The target is a DNA-directed RNA polymerase subunit from Bilateria.

Target sequence: MRQALVEPTVYGFVIAVTTIDNIGAGVIQPGRGFVLYPVKYKAIVFRPFKGEVVDAVVTQVNKVGLFTEIGPMSCFISRHSIPSEMEFDPNSNPPCYKTMDEDIVIQQDDEIRLKIVGTRVDKNDIFAIGSLMDDYLGLVS

Starting nanobody, numbered sequentially rather than by an antibody scheme: QVQLVESGGGLVQPGRSLRLSCAASGYSRMIIMQAWYRQAPGKQRELVASIIIEDEIDYADSVKGRFTISRDNGKNTVYLQMNSLKPEDTAVYYCNVYPYDYWGQGTQVTVSS

A model of the two together, with the target as the first chain:
């Protein structure tokens, strides 16, 4: 049984293949023991847009910012895109960003709401750049 | 499989220089951060220098002005040039890249008179 999932494309991450429109003629690879098939298909994709507000899970916290995952896509939030009232505390375990009164603490495994301010695309991969600089962004309660 | 191999460490006198190298292979995802960390005995691992995304560079305050992170074309090798070494720079140095969770053996740097 073969799964028809495809790696990230310029259209985003493939979440599900909904139809297979065409399976082309096989090309036997002499001496290799396998056959190549061109395939045309339709899929549901995840493609983030600049300005979109999404929820993400924090995976790493350090002095340069917050590293997060939005489903299959990584998203980086620079320290400069974290409100200045939140200070990095390297001595906590795990490290965190927190307000002075410690009312809000963001650390690894927390869920946060971020705004996508940019994306970077290479061949078969994409990641996002995020911000917490609006009042409605940050730790999800 | 991603692999990261650190090299270039050694025993040096204070005030001398060393250049660390990190050879990388097996990347399949885009790299968000390429970084050098260090860990001295009994201390937590510390971020020393990083290159984030294209060319945003950051240093720990204790090494600013003395250490320089760089990389070659193709981004398969990352370097840490360490000048004016001090005894407090003694540690095992590791390279690491986000989003991968891989830590090699590191390379020992010992600065003693």
């Amino acid at each position: 049984m073969r799964q028809a999932l495809v790696e990230p494309t310029v259209y985003g991450f493939v979440i599900a293949v909904t139809t297979i429109d065409n399976i082309g003629a096989g090309v036997i690879q002499p001496g290799r023991g396998f056959v190549l098939y061109p395939v045309k298909y339709k899929a549901i994709v995840f493609r983030p847009f600049k300005g979109e507000v999404v929820d993400a899970v924090v995976t790493q916290v350090n002095k340069v910012g917050l590293f997060t995952e939005i489903g299959p896509m990584s998203c980086f939030i620079s320290r400069h895109s974290i409100p200045s009232e939140m200070e990095f505390d390297p001595n906590s375990n795990p490290p965190c960003y927190k307000t002075m009164d410690e009312d809000i603490v963001i650390q690894q495994d927390d869920e946060i709401r971020l705004k996508i301010v940019g994306t970077r695309v290479d061949k078969n991969d994409i990641f996002a750049i995020g911000s917490l600089m609006d009042d409605y962004l940050g730790l999800v309660s | 499989q991603v692999q990261l191999v650190e090299s270039g460490g050694g025993l040096v006198q204070p005030g001398r220089s060393l250049r660390l190298s990190c050879a990388a292979s097996g990347y399949s995802r885009m790299i968000i951060m390429q970084a050098w960390y260090r860990q001295a005995p009994g201390k937590q691992r510390e971020l020393v220098a990083s290159i984030i995304i294209e060319d945003e560079i950051d240093y720990a305050d204790s090494v600013k002005g003395r250490f320089t992170i760089s990389r070659d074309n193709g981004k398969n090798t990352v370097y840490l040039q360490m000048n004016s070494l001090k005894p407090e720079d003694t540690a095992v140095y590791y390279c690491n890249v986000y989003p991968y969770d891989y830590w090699g053996q590191g390379t020992q740097v010992t600065v003693s008179s």

All structures and binding outcomes here are computed predictions, not measurements.

Carrying methionine 30 to glutamate and tyrosine 98 to phenylalanine, the first mutant's predicted complex appears far less stable than the starting one. The nanobody's Met30, in CDR1, lay against the target's Arg120, Val121, Asp122, Asp125 and Phe127, while its Tyr98, in CDR3, hydrogen-bonded to the target's Thr59 and Glu69. The mutant has no reliable pose. A glutamate may be repelled by the aspartates, and phenylalanine lacks the bonding hydroxyl, but their effects cannot be separated here. The starting sequence remains the working design.

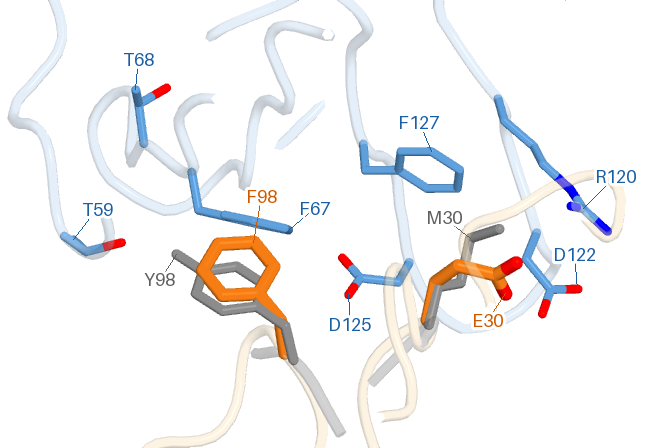
Methionine 30 to glutamate and tyrosine 98 to phenylalanine near the target's Thr59, Phe67, Asp122 and Asp125, with old side chains gray, new ones orange and target residues blue. Throughout, dashed lines are the polar contacts of just the one model drawn; the text follows the consensus of the predictions, so the two can differ.

With aspartate 58 to asparagine, the modelled interaction is undisturbed. This CDR2 residue gives up its salt bridge to the target's Lys63 but still rests against Val64, and the nanobody's Glu54 picks up a salt bridge to the target's Arg120. The charge at 58 seems dispensable, but with nothing gained overall, the mutation is not kept.

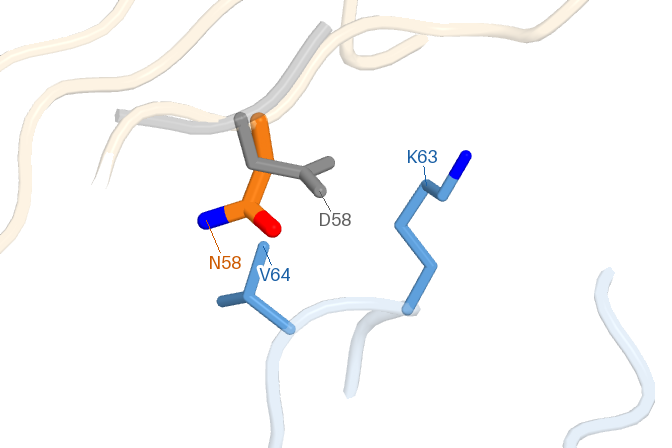
Aspartate 58 to asparagine beside the target's Lys63 and Val64.

Methionine 30 to arginine: predicted binding deteriorates versus the working design. Arginine forms a salt bridge with the target's Asp122 and preserves the backbone hydrogen bond to Asp125, but loses methionine's contact with Arg120 and Val121. The new charge pair apparently does not repay the lost packing, perhaps because the target's Arg120 is also positive. Met30 stays.

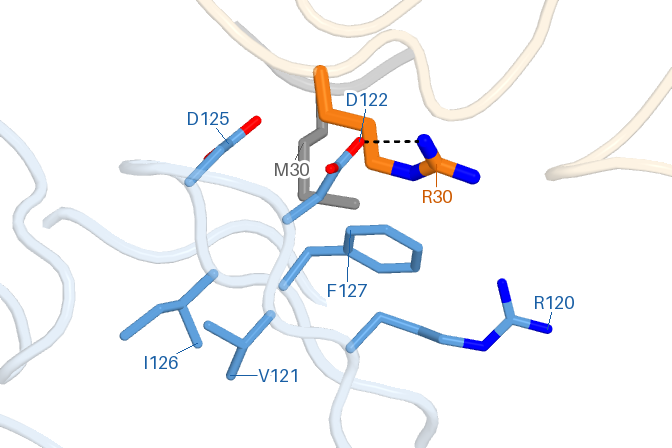
Methionine 30 to arginine among the target's Arg120, Val121, Asp122, Asp125 and Phe127.

Carrying glutamate 54 to glutamine, the modelled complex appears as stable as the working design's. Both side chains at this CDR2 position only graze the target's Arg120, so removing the charge probably disturbs little. Glu54 is retained.

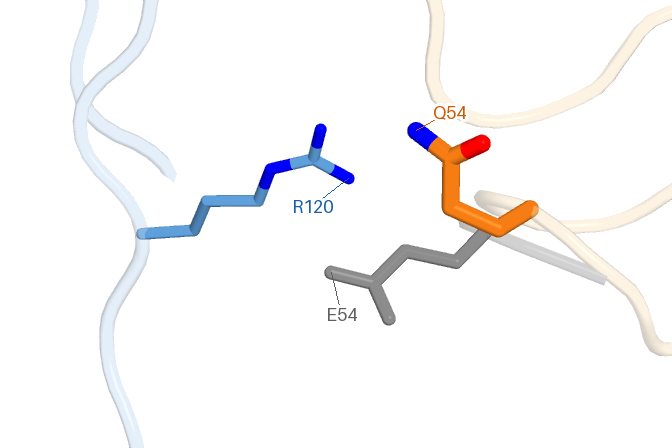
Glutamate 54 to glutamine near the target's Arg120.

Due to tyrosine 98 to phenylalanine, now on its own, the predicted interaction is severely undermined. The ring still meets the target's Phe67, but the hydrogen bonds to Thr59 and Glu69 vanish, as does the contact with Gln60. The nanobody's Ile32 also loses Phe67, and a new salt bridge from its Glu54 to the target's Arg120 does not compensate. A wholly nonpolar ring seems ill suited to these polar neighbours. This mutation could alone account for the first mutant's result, and it is discarded.

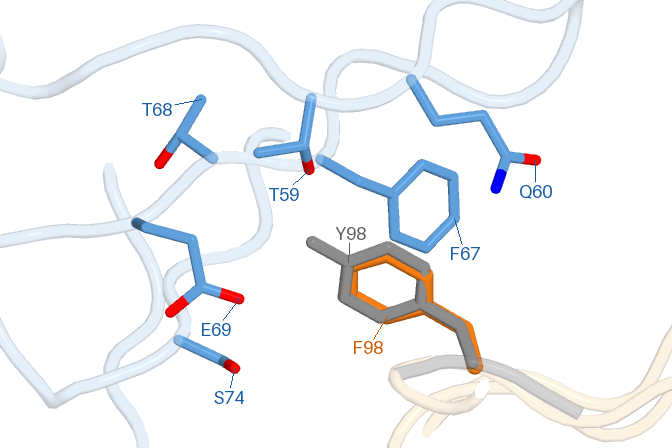
Tyrosine 98 to phenylalanine among the target's Thr59, Gln60, Phe67 and Glu69.

Isoleucine 53 to tyrosine: predicted binding improves over the working design. In CDR2, isoleucine reached only the target's Phe127, whereas tyrosine spreads across Phe76, Arg120, Phe127 and Ile129. A broad aromatic ring suits this largely hydrophobic strand surface and can also lie against an arginine. The wider coverage likely outweighs a lost contact between the nanobody's Ile52 and the target's Val64. This mutant becomes the working design.

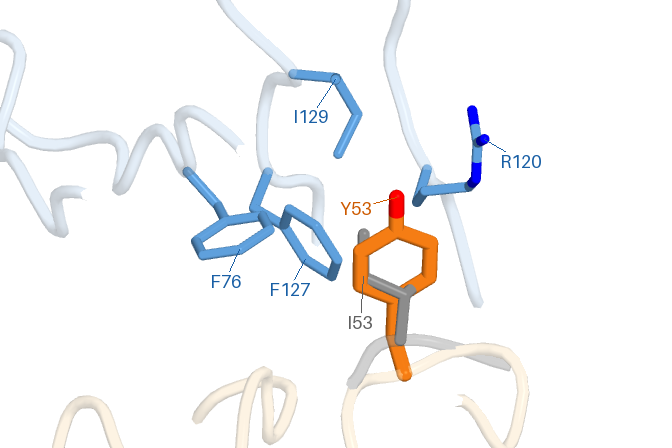
Isoleucine 53 to tyrosine against the target's Phe76, Arg120, Phe127 and Ile129.

Carrying aspartate 101 to asparagine, the predicted complex appears no more or less stable than the working design's. Neither residue at this CDR3 position makes lasting contact with the target, which probably explains the indifference. Elsewhere, the nanobody's Ile52 gains the target's Phe67 while its Ile32 loses Phe76. The mutation is set aside.

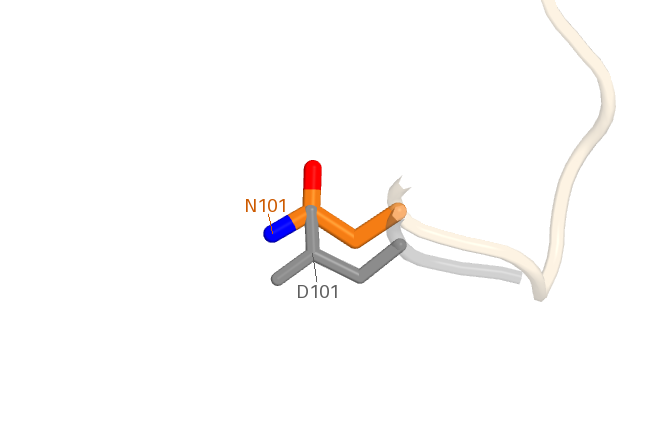
Aspartate 101 to asparagine, with no target residue close enough to draw.

With tyrosine 98 to glutamine, the computed interaction is about as strong as before. Glutamine keeps contact with the target's Gln60 and Phe67 but makes neither of tyrosine's hydrogen bonds. The surroundings rearrange: the nanobody's Arg29 leaves the target's Glu69 and Ser74 for a salt bridge with Asp125, its Pro99 settles against Ser74, and its Tyr37 loses a hydrogen bond to Gln60. Tyrosine's hydrogen bonds thus seem replaceable, and what distinguishes both residues from phenylalanine may be a polar tip and contact with Gln60. The working design keeps Tyr98.

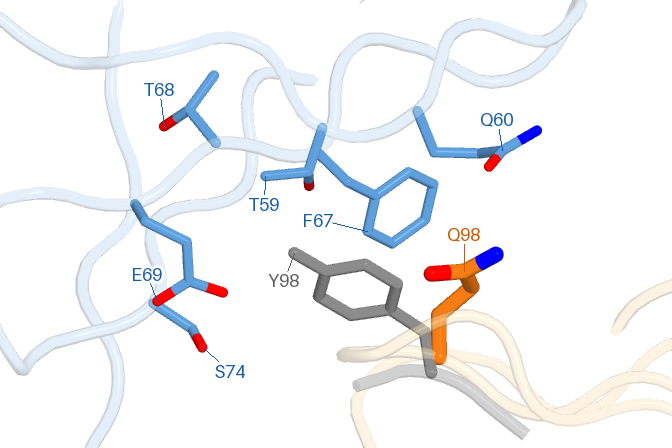
Tyrosine 98 to glutamine among the target's Thr59, Gln60, Phe67, Glu69 and Ser74.

Methionine 30 to alanine: predicted binding weakens relative to the working design. Alanine still touches the target's Asp122, Asp125 and Phe127, and the backbone hydrogen bond survives, but it is too short to reach Arg120 and Val121. The nanobody's Tyr53 loses Arg120 as well. In this setting the reduced packing seems costly, and the mutation is not adopted.

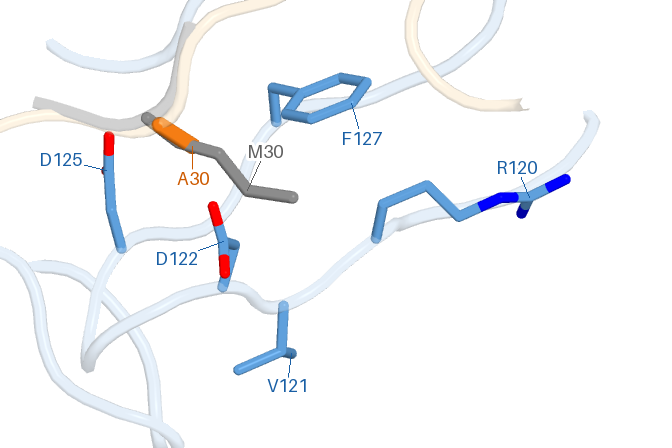
Methionine 30 to alanine beside the target's Arg120, Val121, Asp122, Asp125 and Phe127.

Carrying tyrosine 53 to phenylalanine and tyrosine 98 to phenylalanine, the predicted complex appears far less stable than the working design's. Both rings lose their hydroxyls, and no dependable pose emerges to show what becomes of their contacts. Since Phe98 was already very damaging alone, this mutant says little about Phe53. Both tyrosines stay.

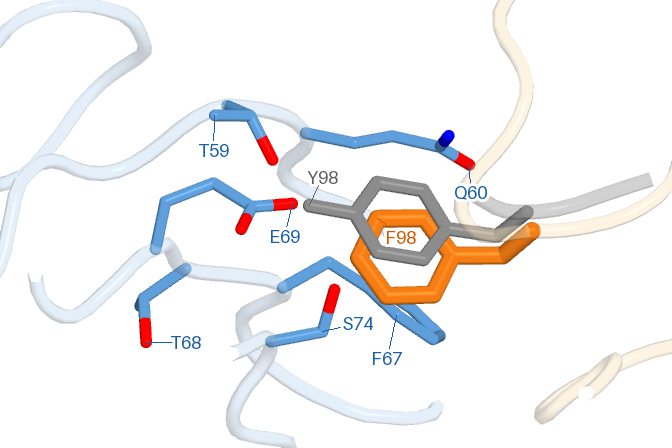
Tyrosine 98 to phenylalanine near the target's Thr59, Gln60, Phe67 and Glu69.

Due to arginine 29 to asparagine, the modelled interaction is greatly weakened. This CDR1 arginine made a salt bridge to the target's Glu69 and a hydrogen bond to Ser74, while the shorter, neutral asparagine merely brushes Val121 and Asp122. The pose shifts, breaking the backbone bond from the nanobody's Met30 to the target's Asp125 and parting Ile32 and Tyr53 from the target's Phe67 and Arg120, respectively. New contacts with the target's Lys63 and Val64 do not make up for this. A long, positive side chain appears to anchor the loop, so Arg29 is kept.

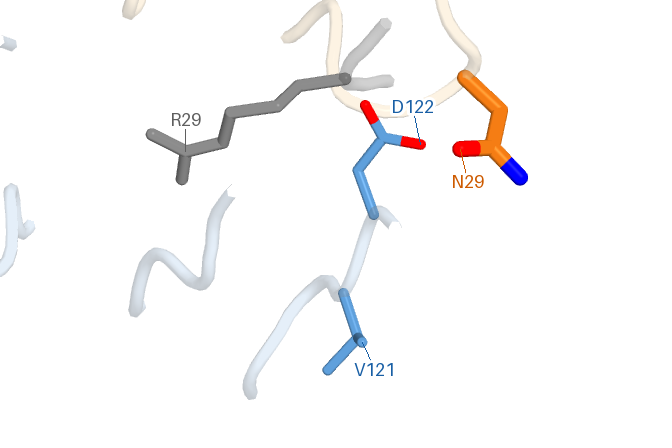
Arginine 29 to asparagine near the target's Val121 and Asp122, with the old binder laid onto the new pose.

Methionine 30 to alanine together with tyrosine 98 to glutamine: predicted binding improves over the working design. Separately, the first was harmful and the second neutral, so the gain belongs to the pair. Each makes the same contacts as it did alone, Ala30 with the target's Asp122, Asp125 and Phe127, and Gln98 with Gln60 and Phe67. The nanobody's Arg29 again trades Glu69 and Ser74 for a salt bridge to Asp125, and now also lies against that aspartate. A small neighbour may let the redirected arginine settle more closely, though the contacts only hint at this. Both mutations join Tyr53 in the working design.

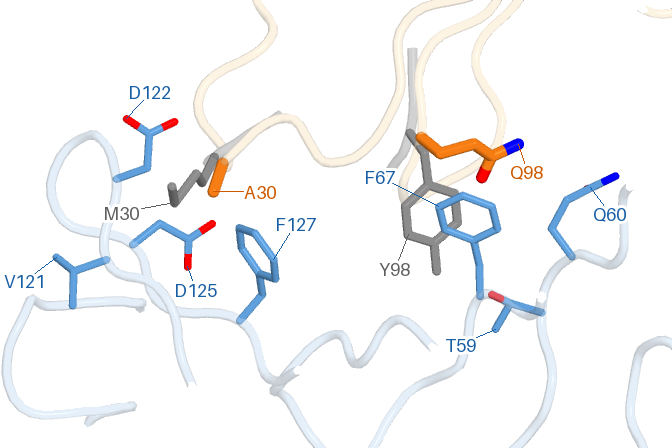
Methionine 30 to alanine and tyrosine 98 to glutamine, with the target's Gln60, Phe67, Asp122, Asp125 and Phe127.

Carrying tyrosine 53 to histidine and aspartate 101 to serine, the modelled complex appears less stable than the working design's. Histidine holds on to the target's Arg120 and Phe127 but loses Phe76 and Ile129. Serine hydrogen-bonds to the target's Gln60, which the aspartate only skimmed, and so does the nanobody's Gln98. The smaller, more polar ring at 53 is the likelier cause, although neither mutation is tested alone. Neither is kept.

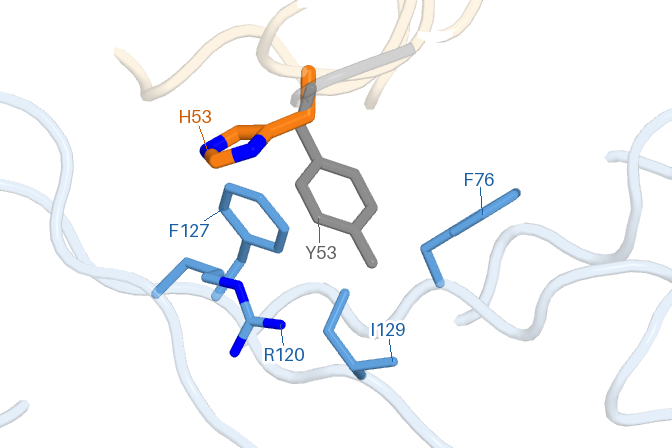
Tyrosine 53 to histidine against the target's Phe76, Arg120, Phe127 and Ile129.

With aspartate 58 to serine and tyrosine 59 to leucine, the predicted interaction is essentially unaffected. Serine gives up the salt bridge to the target's Lys63 and makes only glancing contact with Val64, while leucine loses tyrosine's faint touch on Lys63. As with asparagine at 58, this stretch of CDR2 seems tolerant. The working design is unchanged.

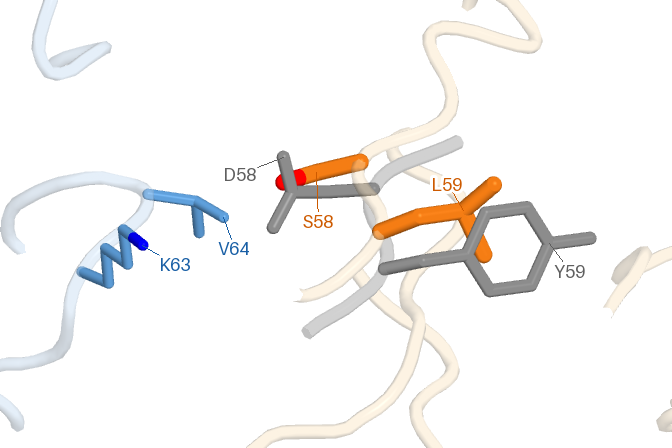
Aspartate 58 to serine and tyrosine 59 to leucine beside the target's Lys63 and Val64.

Aspartate 101 to asparagine, on the current background: predicted binding holds steady. Asparagine sits more fully against the target's Gln60 than aspartate did, and the nanobody's Tyr100 gains a hydrogen bond to the target's Ser74. These added contacts bring no clear benefit, and Asp101 remains.

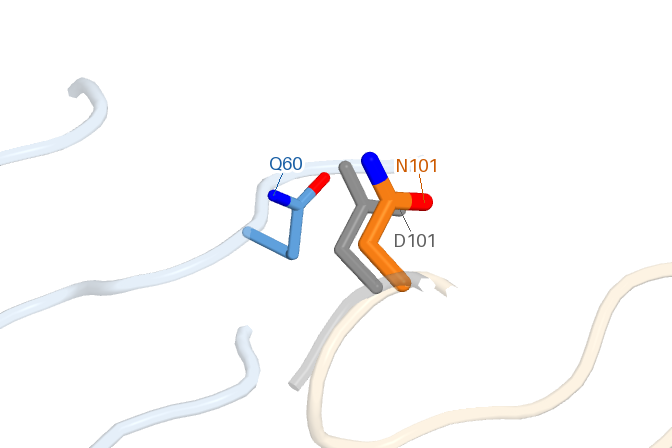
Aspartate 101 to asparagine next to the target's Gln60.

Carrying isoleucine 52 to leucine, the predicted complex appears more stable than the working design's. In that design, this CDR2 isoleucine touches the target's Val64 and Phe76, whereas leucine touches only Phe76. However, the nanobody's Asp58 now meets Val64, and its Glu56 gains a hydrogen bond to the target's His80. Leucine is similarly hydrophobic but branches farther from the backbone, which may let the loop seat itself better. Leu52 enters the working design.

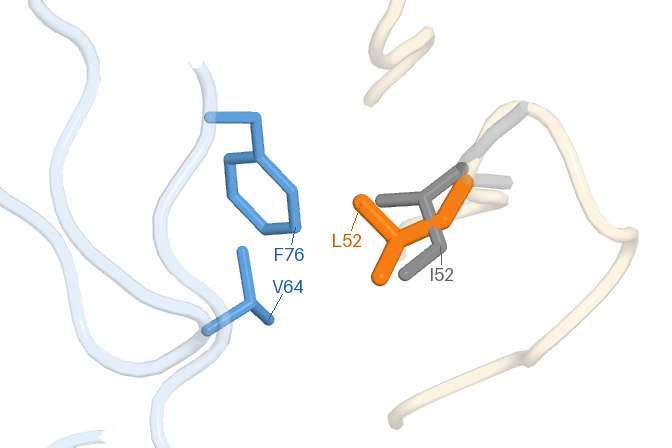
Isoleucine 52 to leucine beside the target's Val64 and Phe76.

Due to tyrosine 53 to glutamate, the computed interaction is badly undermined. The ring that covered the target's Phe76, Arg120, Phe127 and Ile129 is gone, and the mutant finds no trustworthy pose. Glutamate could in principle pair with Arg120, but placing a charge on a mostly hydrophobic patch probably costs much more. Tyr53 stays.

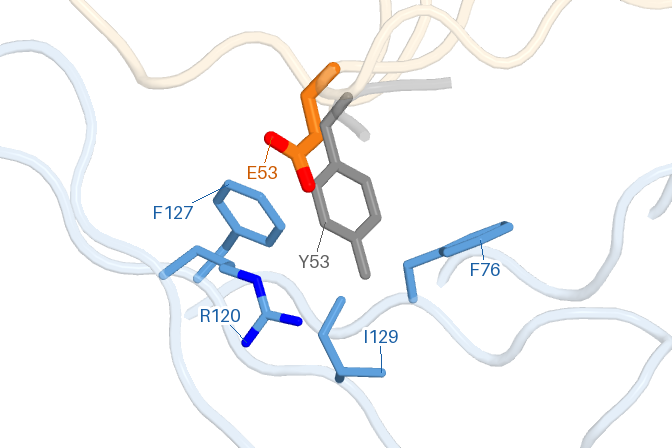
Tyrosine 53 to glutamate near the target's Phe76, Arg120, Phe127 and Ile129.

Tyrosine 59 to lysine: predicted binding stays level with the working design. Both residues hydrogen-bond to the target's Lys63 through the backbone, which likely explains why the side chain matters little. The nanobody's Asp58 loses a salt bridge to the target's Arg79 at no evident cost. The mutation is not kept.

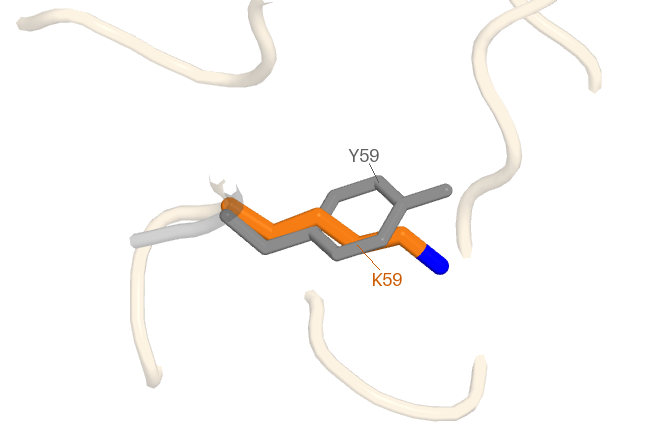
Tyrosine 59 to lysine, with no target residue near enough to draw.

The best design overall carries methionine 30 to alanine, isoleucine 52 to leucine, isoleucine 53 to tyrosine and tyrosine 98 to glutamine. It is predicted to bind far better than the starting nanobody, with a confidently modelled interface.

Final sequence: QVQLVESGGGLVQPGRSLRLSCAASGYSRAIIMQAWYRQAPGKQRELVASILYEDEIDYADSVKGRFTISRDNGKNTVYLQMNSLKPEDTAVYYCNVQPYDYWGQGTQVTVSS

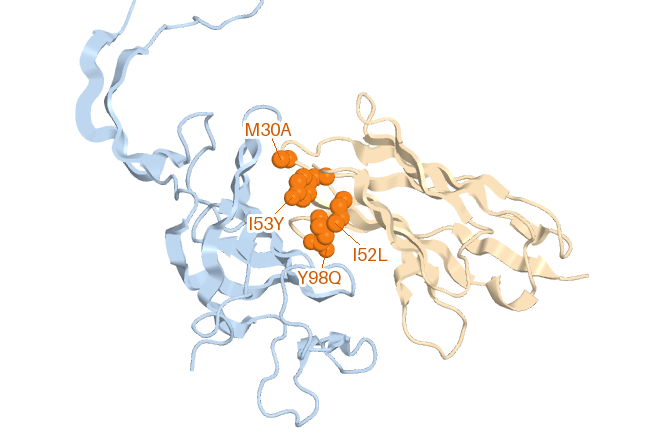
The final complex, with the target pale blue, the nanobody pale orange and the side chains that differ from the start as orange spheres.

Against this target, the predictions favor hydrophobic cover for the strand surface formed by Phe67, Phe76, Phe127 and Ile129. The nanobody supplies it with Ile32, Met33, Leu52 and especially Tyr53, whose large ring also reaches the target's Arg120. Beside that surface, they favor a long, positive residue at nanobody position 29, paired with the target's Glu69 or, in the final design, Asp125. Position 98 suits a side chain with a polar end that touches the target's Gln60 and Phe67. Position 30 holds a backbone hydrogen bond to the target's Asp125, and its side chain should be chosen together with 98: methionine is favored with Tyr98, while alanine with Gln98 does better still.

The predictions disfavor phenylalanine at 98, asparagine at 29, arginine at 30, and glutamate or probably histidine at 53. Nanobody positions 54, 58, 59 and 101 look tolerant of the changes tried, and polar contacts gained or lost there count for little compared with covering the hydrophobic surface and keeping Arg29 anchored.